Client: What surface does this 75-residue minibinder cover on the soluble aldose sugar dehydrogenase YliI from Exiguobacterium?

The target sequence is: MKRWILLLSLVFVAGCASEPTEDAVQEETPVEEAPEQTEEEGGQTDESTEARLSIGTSEALAGQLDVPWSIARTEDGWLVSERGGTIAVIGADGNVDRQPVELTEDVLEIGEGGLLGLALTDDFDTSRQLYAYHTYGTPGDVKNRVVELTWDGERFEETSIVLEDIPGAQFHNGGRLLLDDDMLWVTTGDALVPDLAQDNTSLAGKILAVPLSGEGEPVDWIYSSGHRNPQGLALVDGVLYASEHGASGHDEVNIIERGNNYGWPLIEAEETGDGLETPWFEVGSTSWAPSGIIADEDYVYMATLRGNRLVALERETREVTAIVEDKGRIRDVWLEGDRLYYITNNTDGRGNPGSEDDQLYSVTIR

The starting binder is: MEELAKELREFFERVEDEVEEKGPNLDVDYAVKLDKEAGILTVTVVFETEDNLDEMEKYLREFLEKVRRYLEENR

Predicted starting complex, target first:
């Protein structure tokens, strides 16, 4: 079956003859009045009340983040990657210190690419070491890589390259990192070449299990294949979940197992059926564009962009509970105790940001 | 230029709504980024389809017409 992909990129430059609106130097985001969302009414459910959430009101902890992508929790606060190539260091008082990231290859912010996933080492509070996934190259040759950074309190500096030459594009870069012990989990997108997701000589369209020892070759690290644009990972009780964007809706959450093929982009996978995995959860025909996820014993918590919500998916029943519906696009989520932390992503070129966007929020859930 | 960026985001959101409602073999990804300091607006769009080239062409024409109209009104 033939698949057509058309990529169009147009650049408009303000010219003297056109006499741009001189307020182009105005840094203010347009103030958009968010429609009032009715927060309501989760009716009582009977037998599942023991897993029932008790959802509080969101509290803003920090604002004016610039296209934030990934949350990492530190002892003293937060680190948040910003797609343009900085890391926002957020203290307990909500002060944001945007710090440079010094790299041997510059961050390429293009389409949805840029500085994406972060993962802290287990001993980050003493080692100051972390991993970052970022887009680099040129508009005609887009790539992604994973690097180790060391933070000195004022800047982040690349100290090693973990993996490079991951195929990339303006969209479908994946880019979520999850560190579990000495295994770094990495999501990659199909790089707008869907057939690469089925090609196990390519790192595109995969979940990778990258040993920090560096043993093996990159293609040996392919854990699962057939992925379009996975942007979230959560590991709980030995179960690995991944969230993923589908084509024309049908976004999904998969349980990831070694050697499994999750079907993208095969046509009529039902017809052959064999060897292709069915999603654990599917949104349906509506597009939510799920990104960051995190899990506890009872729920997978999922941030959605186009869905404009943060939801909880009950692990036993897959029942959906809305947690946040009134903050626009949500990129990533973190869980600590009975509290979720999340970042909005209204400044990513698809939203209508308010004057305080983007923001880090917290909300109690139990 | 801020007005054009907003208009194009709204347009592509409507395209996504229409694609979802009709259930066709057409998908769209987009980013509309305005660098106010540099005075540069970048519009990146990807269409993906197996057999719905007519709708893709229709949306491309609508997109280009909006851009043309803006440029003519702001000469």
């Amino acid at each position: 079956m033939k698949r057509w992909i058309l990529l169009l990129s147009l650049v408009f430059v303000a010219g003297c003859a056109s006499e741009p609106t001189e307020d182009a130097v105005q840094e203010e985001t347009p103030v958009e009045e968010a429609p009032e969302q009715t927060e309501e009414e989760g009716g009582q459910t009977d037998e599942s009340t023991e897993a029932r959430l008790s959802i509080g009101t969101s509290e803003a902890l920090a604002g004016q983040l610039d296209v934030p992508w990934s949350i990492a929790r530190t002892e003293d606060g937060w680190l948040v990657s910003e797609r343009g190539g900085t890391i926002a260091v957020i203290g307990a008082d909500g002060n944001v210190d945007r710090q440079p990231v010094e790299l041997t290859e510059d961050v390429l912010e293009i389409g949805e690419g840029g500085l994406l996933g972060l993962a802290l080492t287990d001993d980050f509070d003493t080692s100051r070491q972390l991993y970052a996934y970022h887009t680099y190259g040129t508009p005609g040759d887009v790539k992604n890589r994973v690097v180790e950074l060391t933070w000195d309190g004022e800047r982040f500096e690349e100290t090693s390259i973990v993996l490079e030459d991951i195929p990339g594009a303006q969209f479908h870069n994946g880019g979520r990192l999850l560190l579990d012990d000495d295994m770094l989990w990495v999501t990659t997108g199909d790089a707008l070449v869907p057939d690469l997701a089925q090609d196990n000589t390519s790192l595109a369209g995969k979940i990778l299990a990258v040993p920090l020892s560096g043993e093996g070759e990159p293609v040996d690290w392919i854990y699962s294949s057939g992925h379009r644009n996975p942007q979230g990972l959560a590991l709980v009780d030995g179960v690995l979940y991944a969230s993923e964007h589908g084509a024309s809706g049908h976004d999904e959450v998969n349980i990831i197992e070694r050697g499994n093929n999750y079907g993208w982009p095969l046509i009529e996978a039902e017809e052959t059926g064999d060897g292709l995995e069915t999603p654990w959860f599917e949104v349906g025909s509506t597009s939510w564009a799920p990104s960051g996820i995190i899990a506890d014993e009872d729920y997978v918590y999922m941030a959605t962009l186009r869905g404009n919500r943060l939801v909880a998916l009950e692990r036993e029943t897959r029942e959906v509970t809305a947690i946040v519906e009134d903050k626009g696009r949500i990129r990533d989520v973190w869980l600590e105790g009975d509290r979720l932390y999340y970042i909005t992503n209204n400044t990513d070129g698809r939203g209508n940001p308010g004057s305080e966007d983007d923001q880090l929020y917290s909300v109690t859930i139990r | 230029m801020e007005e054009l960026a907003k208009e194009l985001r709204e347009f592509f959101e409507r395209v996504e709504d229409e694609v979802e409602e009709k259930g066709p073999n057409l998908d769209v990804d987009y980013a509309v980024k305005l660098d106010k300091e540099a005075g540069i607006l970048t519009v990146t769009v990807v269409f993906e389809t197996e057999d719905n080239l007519d709708e893709m062409e229709k949306y491309l024409r609508e997109f280009l017409e909006k851009v043309r109209r803006y440029l003519e009104e702001n000469r």

Consultant: It covers the target's largely hydrophobic N-terminal stretch and a group of loops. The binder's second strand pairs with that stretch, from target W4 to A14, while its first helix and first strand present acidic side chains to target R228, R306 and R350. All structures and binding effects here come from evaluating computed models, with nothing measured.

Client: What does E2H/E20D do in the first round?

Consultant: Both sit in the binder's first helix. E2 has no lasting target contact, while E20 lies against target T286 and S287 and forms a salt bridge with R306. Predicted binding is essentially unchanged, so the start remains the best design so far. D20 still reaches target R306 and hydrogen-bonds to S287, suggesting that a shorter acid suffices.

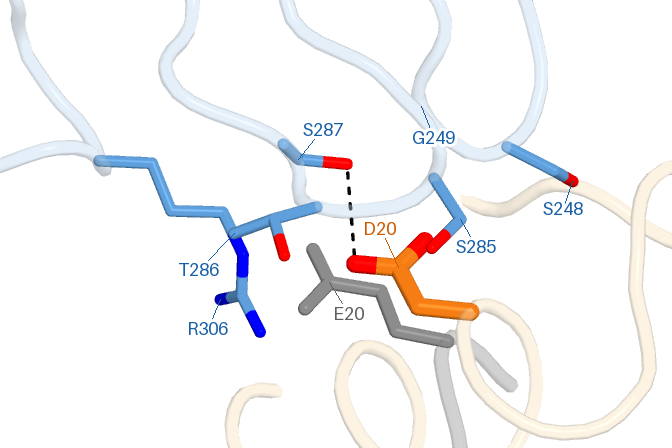
E20D near target T286, S287 and R306, with the old side chain gray, the new one orange and target residues blue. Each close-up shows one of several predicted models, with close polar atoms joined by dashes; a bond that most other predictions lack is treated as absent in the text.

Client: How about R9Y/E13D/D27I/D29Y?

Consultant: In the binder's first helix, R9 contacts target G349 and R350, and E13 pairs with target R306. In its first strand, D27 pairs with target R228, and D29 contacts target F171, H172 and R350. This variant is predicted to bind far worse and is dropped. It cannot be placed reliably, so its new contacts are unknown. Removing two acids that face arginines is a plausible cause, though no change is isolated.

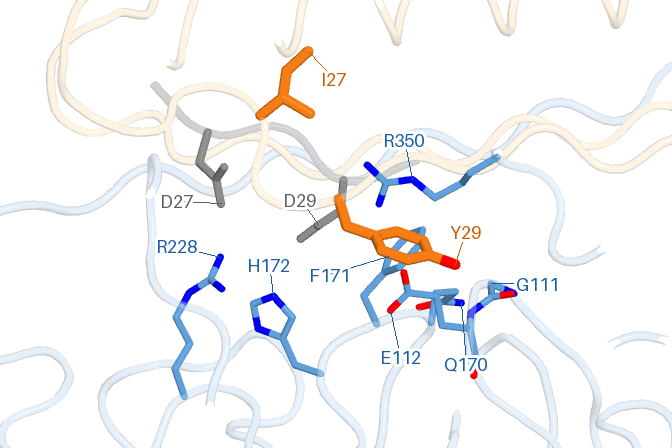
D29Y and D27I laid onto the earlier design's pose, near target F171, H172, R228 and R350.

Client: And T44W/F47Q, on the binder's second strand?

Consultant: T44 hydrogen-bonds to target S9 and rests against Q170 and F171. Binder F47 pairs its backbone with target L6. Predicted binding is reduced, and neither change is kept. Q47 retains the pairing and W44 reaches target I110 and G111, but the bond to S9 disappears and the binder shifts. Tryptophan may be too bulky, or glutamine may support the fold less well.

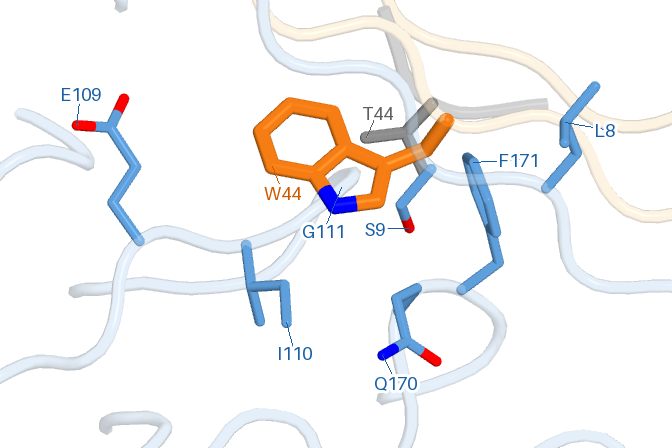
T44W beside target S9, I110, G111, Q170 and F171.

Client: What happens with T44H/V46A?

Consultant: That replaces the same threonine, along with nearby V46, which touches target L7, F171 and L192. The pair is predicted to be beneficial and gives the best design so far. H44 keeps the hydrogen bond to target S9 while adding I110 and G111, and binder A46 touches only target F171. Histidine probably offers broader packing while staying polar, but alanine may contribute too.

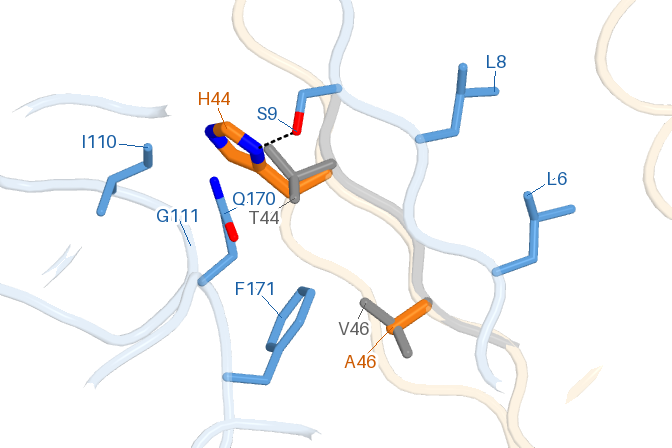
T44H and V46A with target S9, I110, G111, Q170 and F171.

Client: On that background, what about E13G/D29E?

Consultant: Binder E13 pairs with target R306, while binder D29 now lies against target F171 and hydrogen-bonds to H172. The round is predicted to be neutral and is not carried forward. G13 only grazes target R306. E29 gains salt bridges to target R228 and R350 but approaches the negative E112, and binder E48 loses its bridge to that same R228. The gains and losses may cancel.

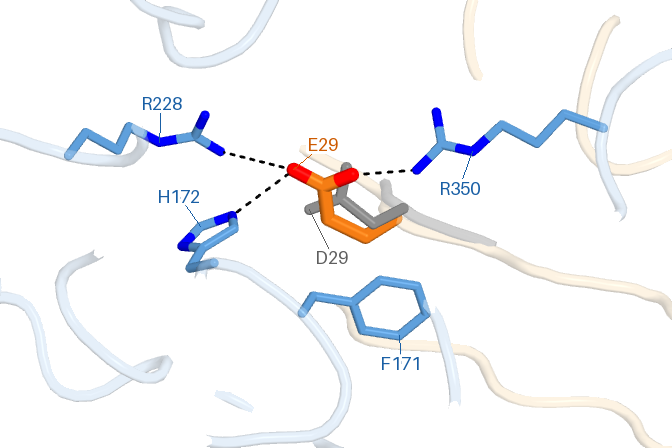
D29E among target F171, H172, R228 and R350.

Client: What does H44Y do alone?

Consultant: It replaces the histidine that bonds to target S9 and lies against I110, G111, Q170 and F171. Predicted binding stays about the same, so H44 remains. Tyrosine touches all those residues without the hydrogen bond, which suggests that this particular bond is dispensable.

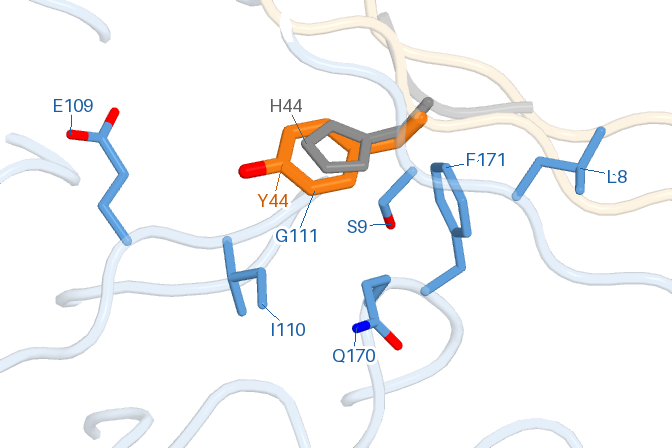
H44Y beside target S9, I110, G111, Q170 and F171.

Client: How does K6A/D27L fare?

Consultant: K6, in the binder's first helix, only brushes target E28, while binder D27 forms a salt bridge with target R228. The pair is predicted to be strongly deleterious and is discarded. A6 grazes target N352, L27 finds no stable partner, and the binder shifts, its M1 leaving target F12, V13 and A14. The lost salt bridge is the likelier cause, consistent with the round containing D27I, though neither tests that position alone.

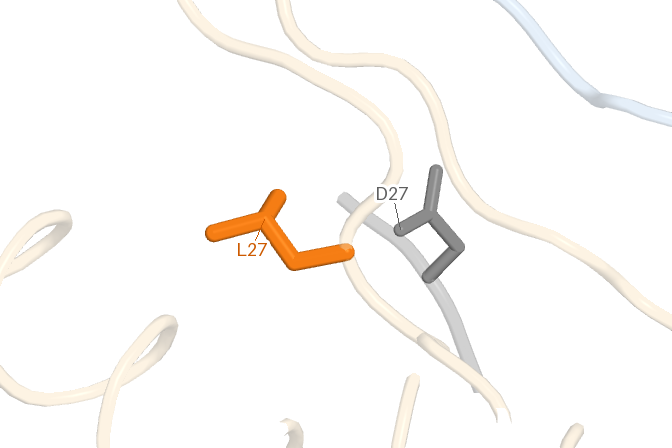
D27L with the old binder laid onto the new pose and no target residue near enough to draw.

Client: What about L4F?

Consultant: L4, early in the binder's first helix, has no persistent contact with the target. The variant is predicted to bind better and becomes the best design so far. F4 reaches target F12, and binder V43 also settles against that ring. The larger aromatic side chain probably fills out a hydrophobic cluster beside the paired strands.

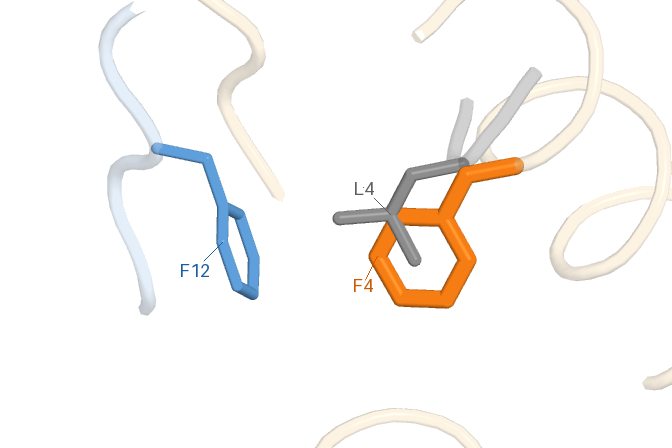
L4F with target F12.

Client: And L26H/H44Y/F47V/E50D?

Consultant: Binder L26, in a loop, and F47 use their backbones to bond to target S248 and L6, respectively. Binder H44 bonds to target S9, and E50, in another binder loop, touches target M1 and forms a salt bridge with R3. Predicted binding is reduced, so none is kept. Backbone bonds persist at both positions, but D50 loses target R3, the pose moves, and binder F4 leaves target F12. Since H44Y alone is predicted to be neutral, the shorter acid or the other two changes seem likelier causes.

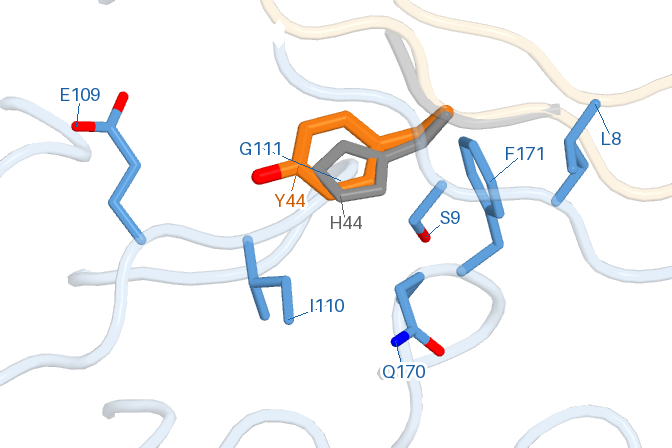
H44Y in this combination, near target S9, I110, Q170 and F171.

Client: What comes of E13Q/N25D/V32L/L60V?

Consultant: Binder E13 pairs with target R306, and the binder's loop residue N25 has no regular partner. V32, in its first strand, shares a backbone bond with target G349, and L60, in its second helix, touches target L6. Predicted binding is improved, making this the best design so far. Q13 hydrogen-bonds to the backbone of target R350, D25 stays free, L32 only skims target D348 and G349, and V60 still touches target L6. The new hydrogen bond may help, but other bonds are lost, so the contacts do not clearly explain the gain.

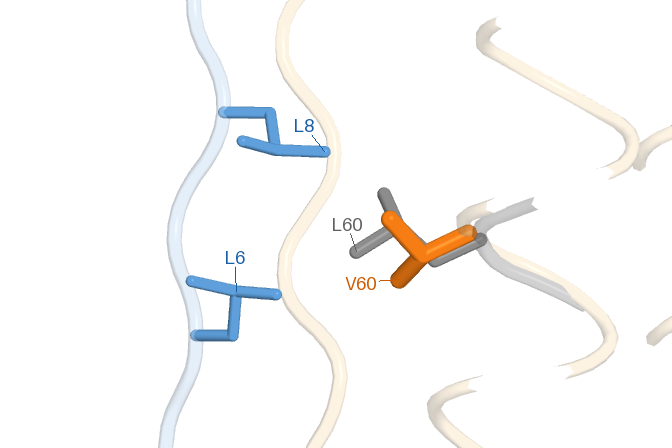
L60V beside target L6 and L8.

Client: From there, what does R9E/Y30T/L32F/T42I do?

Consultant: Binder R9 and Y30 both rest against target R350. Binder L32 skims target D348 and G349, and T42, on the second strand, brushes target L10 and V11. Together the changes are predicted to be neutral, and they are left behind. T30 makes a backbone bond to target R350 and I42 meets target V11, while E9 and F32 make only glancing contact. Binder Q13 loses its hydrogen bond, perhaps offsetting the gains.

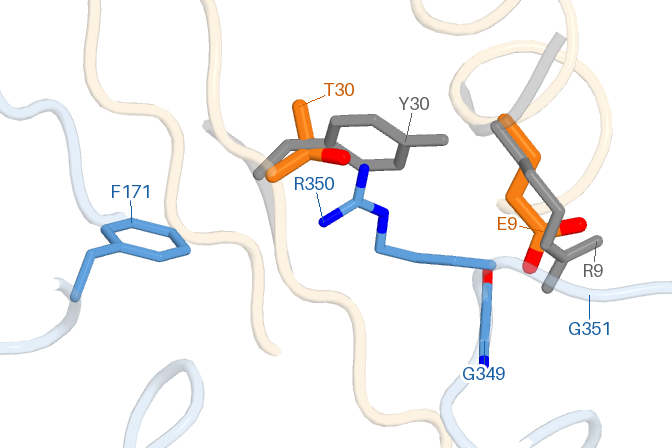
R9E and Y30T near target F171, G349, R350 and G351.

Client: What about H44F?

Consultant: Binder H44 still bonds to target S9 and lies against I110, G111, Q170 and F171. With phenylalanine the design is predicted to bind worse, so histidine stays. F44 touches the same residues without the hydrogen bond. Tyrosine also lacks that bond yet is tolerated on an earlier background, so this partly polar site may simply prefer a ring bearing a polar group.

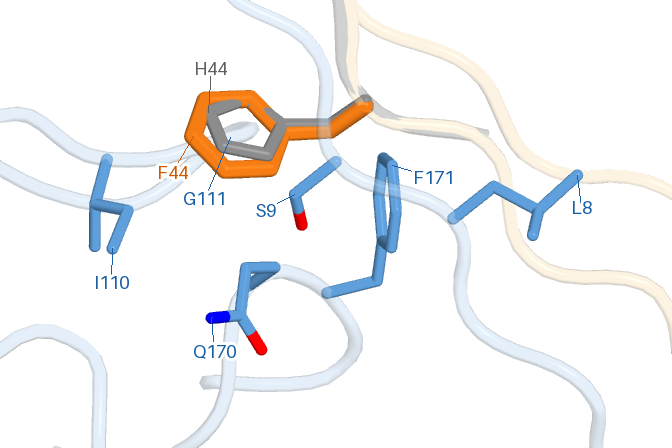
H44F beside target S9, I110, G111, Q170 and F171.

Client: And E16Q/D29E?

Consultant: E16, in the binder's first helix, forms salt bridges with target R306 and R350, while binder D29 contacts target F171 and H172. Predicted binding is roughly unchanged, and neither change is adopted. Q16 hydrogen-bonds to target R306, and E29 gains a bridge to target R228 while again nearing E112. The new interactions may compensate for the lost ones.

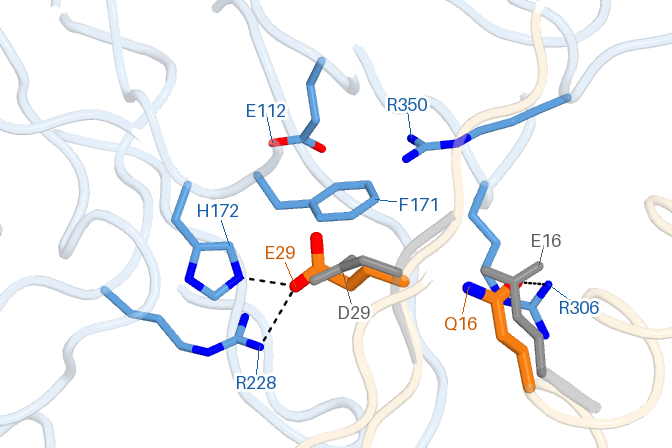
D29E and E16Q with target E112, F171, H172, R228, R306 and R350.

Client: Which design ranks highest overall?

Consultant: The one carrying L4F/E13Q/N25D/V32L/T44H/V46A/L60V. It is predicted to bind far better than the start, with a confidently modelled interface.

Its sequence is: MEEFAKELREFFQRVEDEVEEKGPDLDVDYALKLDKEAGILTVHVAFETEDNLDEMEKYVREFLEKVRRYLEENR

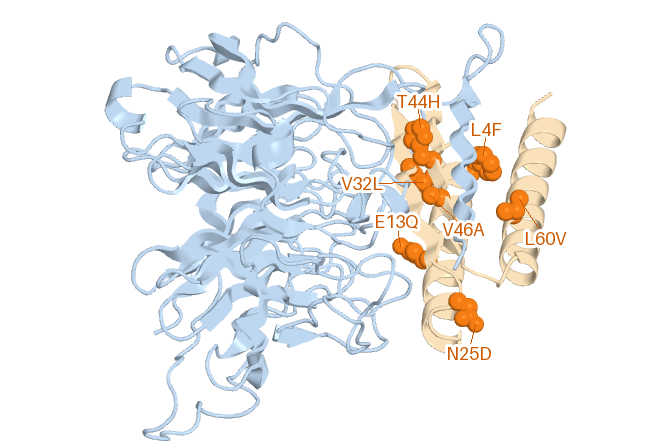
The whole final complex, with the target pale blue, the binder pale orange and side chains that differ from the start as orange spheres.

Client: So what does this target want from a binder?

Consultant: The predictions favor a binder strand, G39 to T49, paired with the target's N-terminal stretch and flanked by hydrophobic side chains covering target W4, L6, L8, L10 and F12. Phenylalanine at binder position 4 is the clearest individual gain. Position 44 suits histidine, here alongside A46, or tyrosine.

Over the loops, they favor acids at binder position 27, facing target R228, and at 17 and 20, facing target R306, with binder E50 meeting target R3. Either acid appears acceptable at binder positions 20 and 29, and 13 and 16 can each go uncharged in the combinations seen. They argue against phenylalanine at 44 and, with less certainty because other changes come along, against hydrophobic residues at 27, tryptophan at 44, and replacing binder F47 with glutamine or valine.